Mutating a minibinder against a stress-response A/B barrel protein

The target is a stress-response A/B barrel domain-containing protein from Actinomycetes, possibly a single domain of it: MIRNVVMGRVRPGAEAALEDGLAGIAALDLPGMLANHVGRDAGLRAGGWDFAITNDWTDGAAYQAYDVDPEHNVHRASVVEACEQVARVQFEIPG

The starting binder is a 64-residue minibinder: QREELYDMIQELVARARRRNAGKSAEERAEAREKFLRPIRVYLRYQGMSDVFTEAELRAMIATI

Backbone model:
């Protein structure tokens, strides 16, 4: 299985655009998606990032289809445009 | 370019129409507005804000 993780720091004043993009990502239901979670930082430690997206995929091919899916890409644009910084990693998990 | 964007938007309209099947007219009207907002952001991000008029966008989403 593949776990995809995206986190970002929102640009001041872009919070509404970020929320629109995150809601769009949270609502996706695509082939091979095993889990999909979106959340704002819970405030448990200082110096963190503002939000995270995590989703799990049956395999790399399912993740690659997500990466090019037009509905995902529309909402990704809202997220990326709202951010000063974005970090990403996709890693294998036991399945 | 424009034809590719039109086809992409039509595919996403079809997905939204399926999600909102059986909902009230008020709920579908809200869904259309929620659909358009990220589309406008996407077109701006792509540098294509003027490819479609407001009337054209409204016509494309009318079936939601």
């Amino acid at each position: 299985m593949i776990r995809n993780v995206v986190m970002g720091r929102v640009r001041p004043g872009a919070e509404a655009a970020l929320e629109d993009g995150l809601a769009g990502i949270a609502a996706l239901d695509l082939p091979g998606m095993l889990a999909n979670h979106v959340g704002r930082d819970a405030g448990l430690r200082a110096g963190g990032w503002d939000f995270a997206i995590t989703n799990d995929w049956t395999d790399g091919a399912a993740y690659q289809a997500y990466d090019v899916d037009p509905e995902h890409n529309v909402h990704r644009a809202s997220v990326v445009e709202a951010c000063e910084q974005v970090a990403r990693v996709q890693f294998e998990i036991p399945g | 370019q424009r034809e590719e964007l039109y086809d992409m938007i039509q595919e996403l309209v079809a997905r939204a129409r399926r999600r909102n099947a059986g909902k009230s007219a008020e709920e579908r009207a809200e869904a259309r507005e929620k659909f358009l907002r990220p589309i406008r952001v996407y077109l701006r991000y792509q540098g294509m804000s003027d490819v479609f008029t407001e009337a054209e966008l409204r016509a494309m989403i009318a079936t939601i």

The site is mostly helical and comprises the target's D69 to E81 stretch and the region around D20. Target P70, V74 and A77 offer small nonpolar surfaces beside N73, H75 and S78, while D20, D69, E71 and E81 supply negative charge. All structures and binding effects here are inferred by computation, and none is measured.

From the binder's first helix, M8 and L12 rest against target P70, R15 forms salt bridges with D69 and E71, and R19 also pairs with E71. From its second helix, P38 meets target H75, I39 meets V74, V41 meets S78, Y42 lies over N73 and V74, and Y45 covers A77. Binder R37 and R44 pair with target D20 and E81, respectively. Each step mutates the parent sequence, meaning the best design so far, and is compared with it.

The first step, M8S with Y42I, is predicted to weaken binding greatly. The variant cannot be placed reliably on the target. Both side chains shrink, so less cover over target P70, N73 and V74 is a plausible cause, though the two effects cannot be separated.

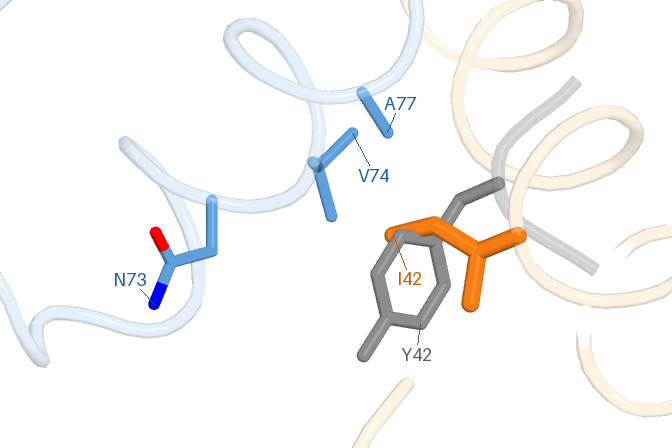
Binder Y42I beside target N73, V74 and A77, with the old side chain gray, the new one orange and target residues blue. Throughout, dashed lines are the polar contacts of just the one model drawn; some don't hold up in repeat predictions, and the text doesn't count them.

L12I with K34H is expected to enhance affinity greatly. Binder I12 keeps leucine's contacts with target P70 and E71 and adds V74. Where K34 had no steady partner, H34 hydrogen bonds to target D20 and lies against A23. Elsewhere, binder R19 reaches the backbone of target A27 and binder F35 settles against H75, while I39 and V41 lose their contacts with target V74 and S78. Either mutation could be responsible, and both pass into the parent sequence.

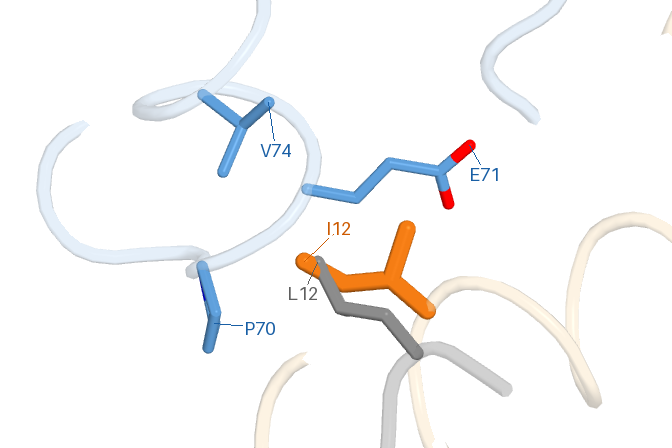
Binder L12I with target P70, E71 and V74.

Combining F35L and P38N gives a poorer predicted binder. Leucine only grazes target H75, which the phenylalanine ring covered. Asparagine hydrogen bonds to target H75, S78 and the D20 backbone but gives up proline's contact with V74. The new polar bonds apparently do not repay the lost nonpolar contact.

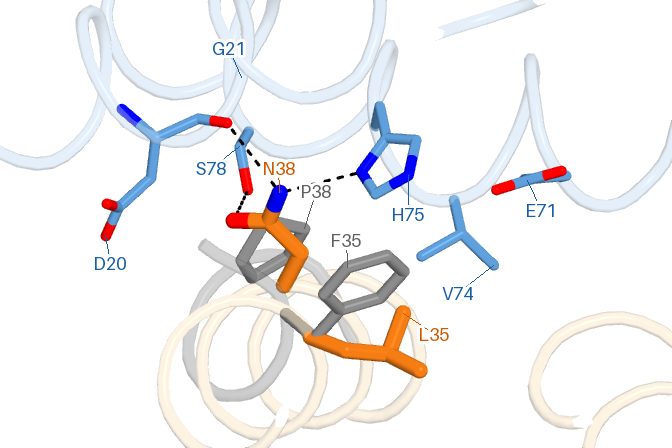
Binder P38N and F35L with target D20, G21, E71, V74, H75 and S78.

M8F with Y45L is expected to hurt badly. Binder F8 keeps target P70 and adds V74, but L45 scarcely reaches A77 and lacks tyrosine's hydrogen bond to E81. Binder Y42 also loses target N73 and A77, suggesting that the pair disturbs a neighbor's fit.

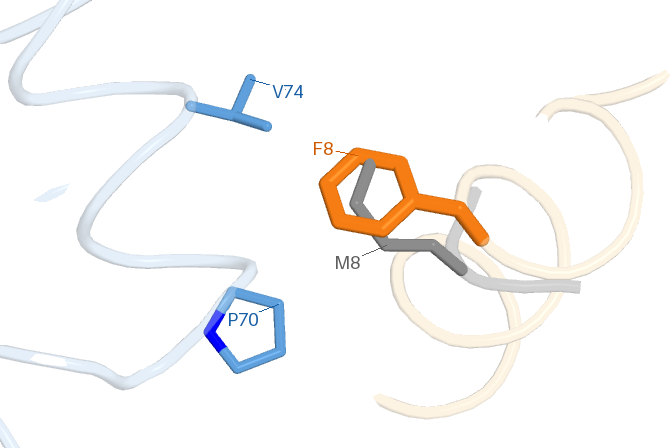
Binder M8F with target P70 and V74.

P38N alone is predicted to weaken binding sharply. Asparagine again bonds to target D20, H75 and S78 and leaves V74, which binder I12 now loses too. Burying an amide means stripping away its water, and these bonds may not cover that cost.

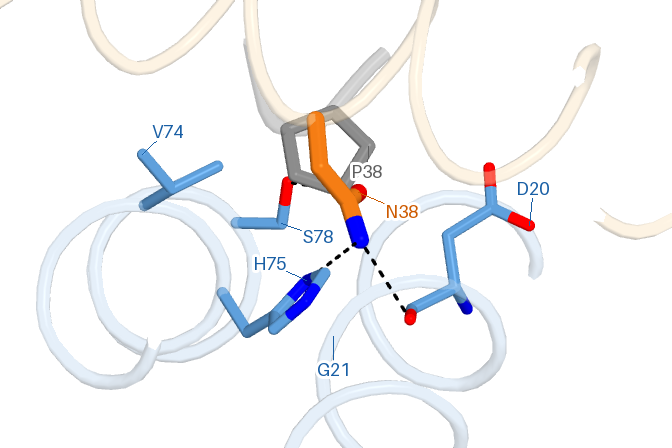
Binder P38N among target D20, G21, V74, H75 and S78.

With P38A, predicted affinity stays about the same. Alanine only brushes target V74, H75 and S78, and binder H34 shifts its hydrogen bond to the backbone of target D20. Proline therefore seems dispensable, though the parent sequence keeps it. Binder I12 loses V74 here as well, so that loss alone cannot explain the asparagine result.

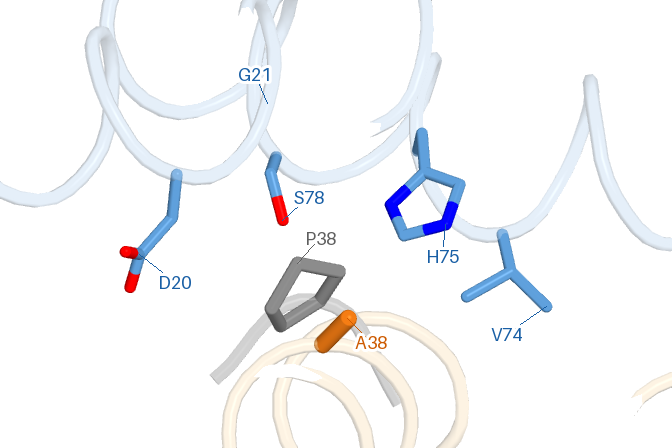
Binder P38A among target D20, G21, V74, H75 and S78.

The variant carrying R15Q and Y42R is expected to be a much weaker binder. It has no dependable bound arrangement, so any explanation rests on the old contacts. Glutamine cannot replace the salt bridges to target D69 and E71, and arginine puts a charge where a ring covered target N73, V74 and A77.

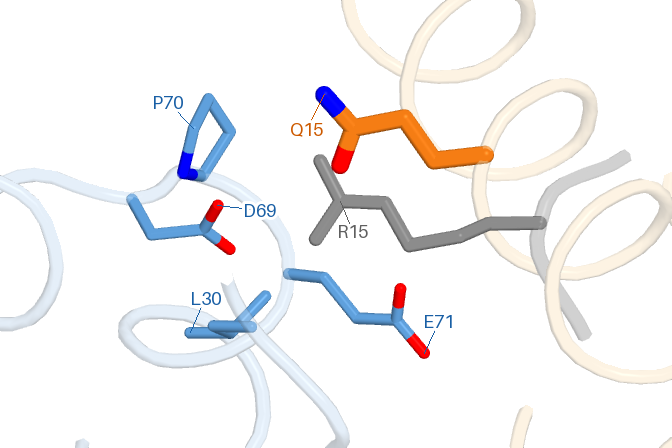
Binder R15Q with target L30, D69, P70 and E71.

P38H with Y45M is expected to make little difference. Binder H38 retains proline's partners, including target V74, and adds hydrogen bonds to D20 and S78. M45 lies along target A77, V80 and E81 without tyrosine's hydrogen bond, while binder R19 lets go of target A27. Gains and losses may cancel, and neither mutation is kept.

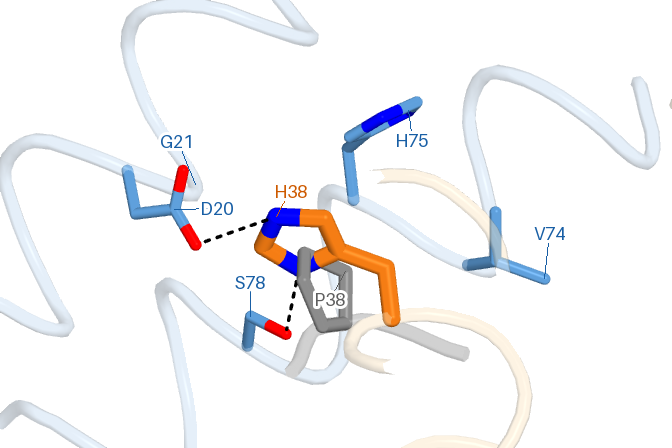
Binder P38H among target D20, G21, V74, H75 and S78.

Y42M by itself is expected to reduce affinity greatly. Methionine holds target V74 but not N73 or A77, and binder Y45 loses its bond to target E81. The broad tyrosine ring seems to span this part of the target helix in a way that a narrow, flexible chain cannot.

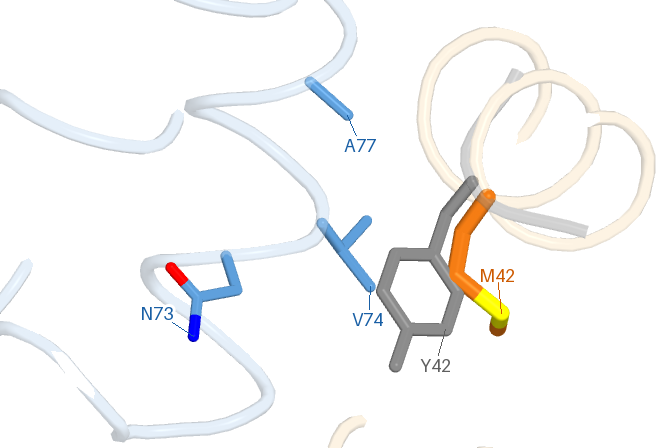
Binder Y42M with target N73, V74 and A77.

E33Y with H34Y makes a far poorer predicted binder. Binder position 33 hardly meets target D20 with either side chain. Y34 still lies against D20 and A23 but lacks histidine's hydrogen bond, and the bond from binder Y45 to target E81 also goes. The contacts point toward position 34, though this step does not isolate it.

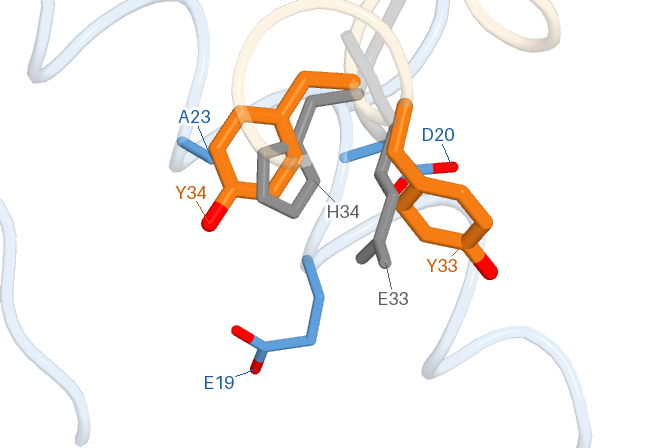
Binder H34Y and E33Y with target E19, D20 and A23.

The single mutation R15H is predicted to weaken binding severely, and no trustworthy placement emerges. Histidine is shorter than arginine and mostly neutral, so it probably cannot bridge target D69 and E71. This acidic patch appears to need reach and positive charge.

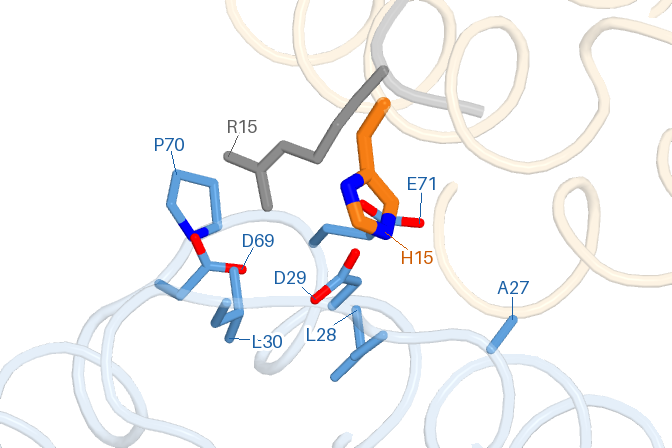
Binder R15H, laid onto the parent's pose, near target A27, L30, D69, P70 and E71.

On its own, F35L is expected to hurt a great deal. Leucine again makes only glancing contact with target H75, while binder R19 and H34 lose their hydrogen bonds to target A27 and D20. The ring may help seat these neighbors. F35L and P38N each fare worse alone than together, which the contacts do not clearly explain.

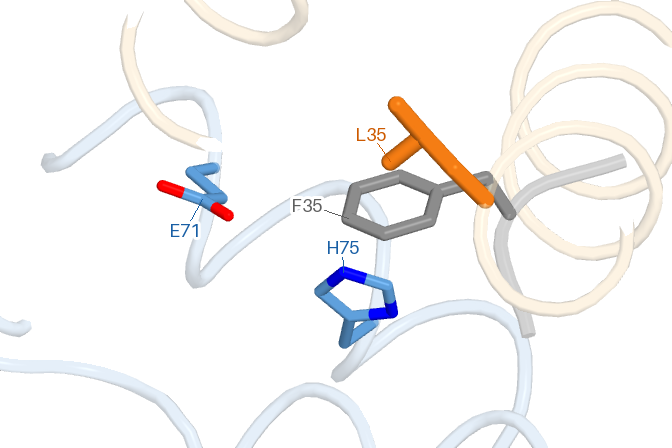
Binder F35L with target E71 and H75.

Pairing I12F with Y45M is expected to reduce affinity steeply. Binder F12 touches the same target residues as isoleucine, M45 holds only target A77, and binder Y42 loses N73 and A77. Since Y45M appeared in a neutral pair earlier, crowding by phenylalanine is a reasonable suspicion, but unproven.

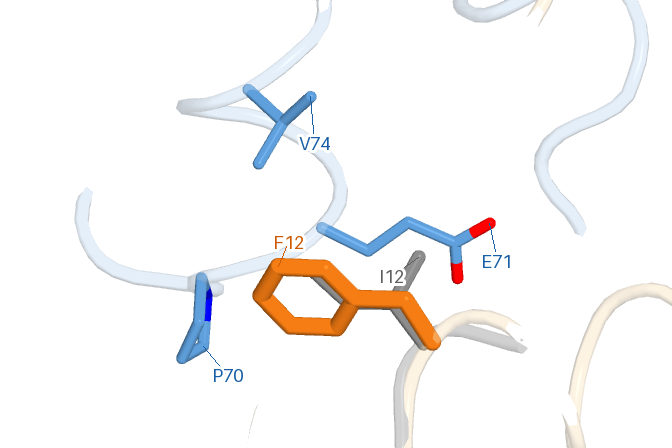
Binder I12F with target P70, E71 and V74.

F35W with I39L yields a much poorer predicted binder. Tryptophan spreads from target H75 onto E71 and V74, and leucine closes on V74, which isoleucine only skimmed. However, binder R15 no longer lies against target E71, and R19 loses A27. The added contact may come at the expense of the first helix's fit.

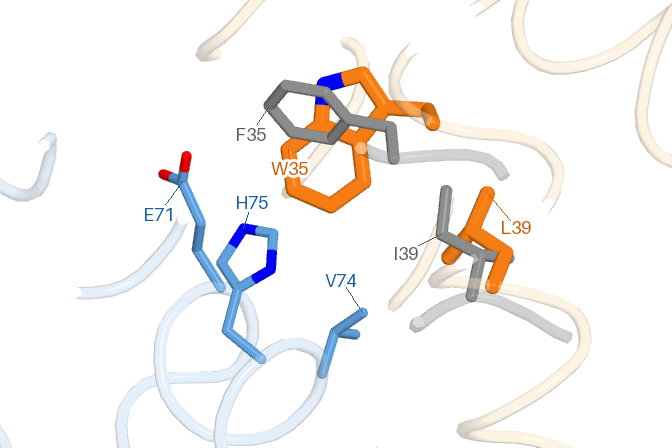
Binder F35W and I39L with target E71, V74 and H75.

Y45N is predicted to strengthen binding. Asparagine gives up the hydrogen bond to target E81 and only grazes A77, so its own contacts do not explain the gain. Elsewhere, binder H34 adds a backbone hydrogen bond to target H75, and binder I39 regains V74. Perhaps the second helix settles better, although size alone is not an established cause. N45 joins the parent sequence.

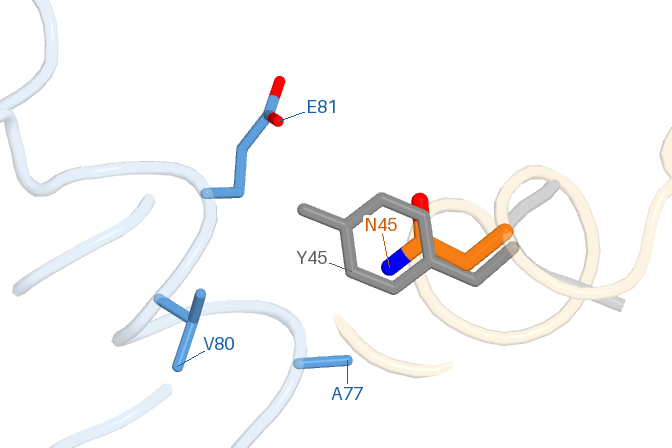
Binder Y45N with target A77, V80 and E81.

L43M with N45A is expected to hurt severely. Binder position 43 has no steady target contact before or after, and alanine loses asparagine's light touch on target A77. Binder I39 and Y42 lose V74 and A77, respectively, so the effect may be indirect, through the seating of the helix.

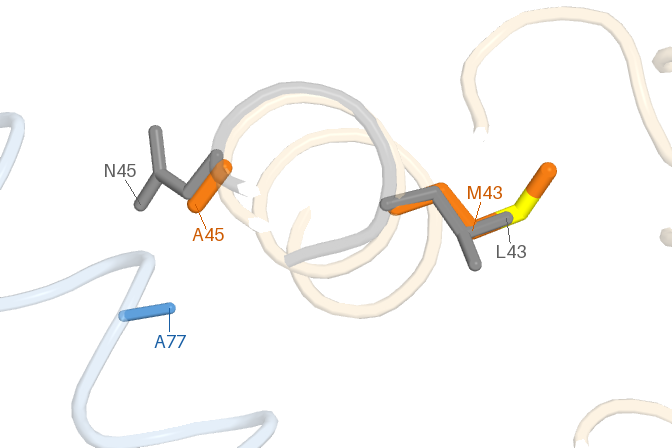
Binder N45A and L43M with target A77.

I12Y is expected to give a far weaker binder, and its position on the target is uncertain. Isoleucine fitted against target P70, E71 and V74, where a long ring with a polar tip is probably too bulky. That would agree with the step containing I12F.

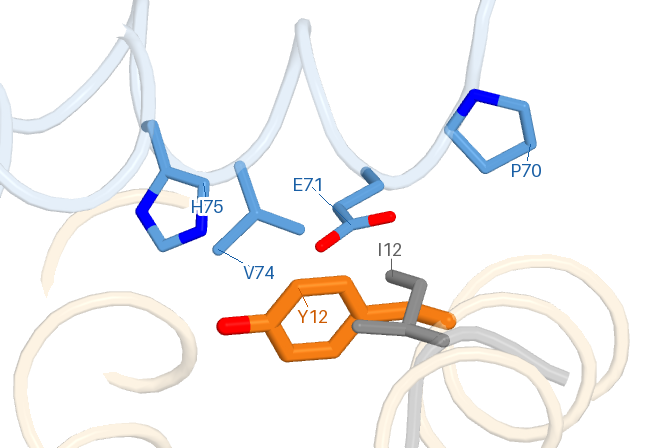
Binder I12Y with target P70, E71, V74 and H75.

The best design carries L12I, K34H and Y45N, has a confidently modelled interface, and is a far better predicted binder than the start: QREELYDMIQEIVARARRRNAGKSAEERAEAREHFLRPIRVYLRNQGMSDVFTEAELRAMIATI

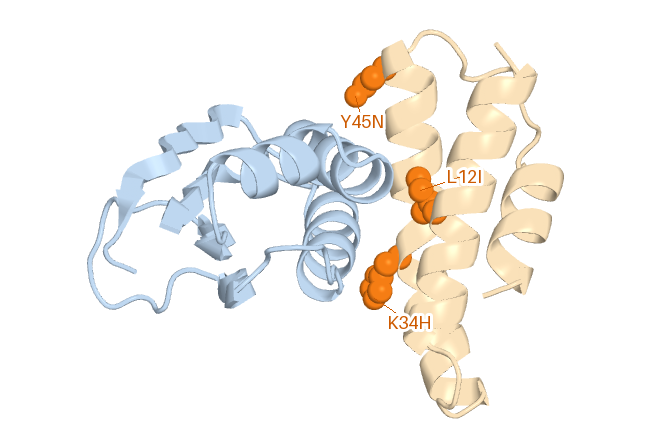
The whole final complex, with the target pale blue, the binder pale orange and side chains that differ from the start as orange spheres.

The predictions favor a binder that covers the target helix from P70 to A77 with well-fitted nonpolar and aromatic side chains and meets the surrounding acids with arginines. The clearest evidence is for binder R15 at target D69 and E71, F35 against H75, and Y42 across N73, V74 and A77. Binder R19, R37 and R44 pair with target E71, D20 and E81, but were never varied. Compact isoleucine at binder position 12 and hydrogen-bonding histidine at 34 are favored as a pair, with M8 and I39 adding nonpolar contact at target P70 and V74. Binder position 38 accepts proline or alanine, and histidine at least alongside Y45M, while 45 does better with asparagine than tyrosine.

The predictions argue against removing the charge at binder position 15, trading the rings at 35 and 42 for aliphatic chains, placing asparagine at 38, or putting a large ring at 12. Added bulk at 8, 34 and 35 is also suspect, though it was tried only in pairs. Extra contacts at one position are no assurance of better predicted binding, particularly when neighboring residues lose theirs.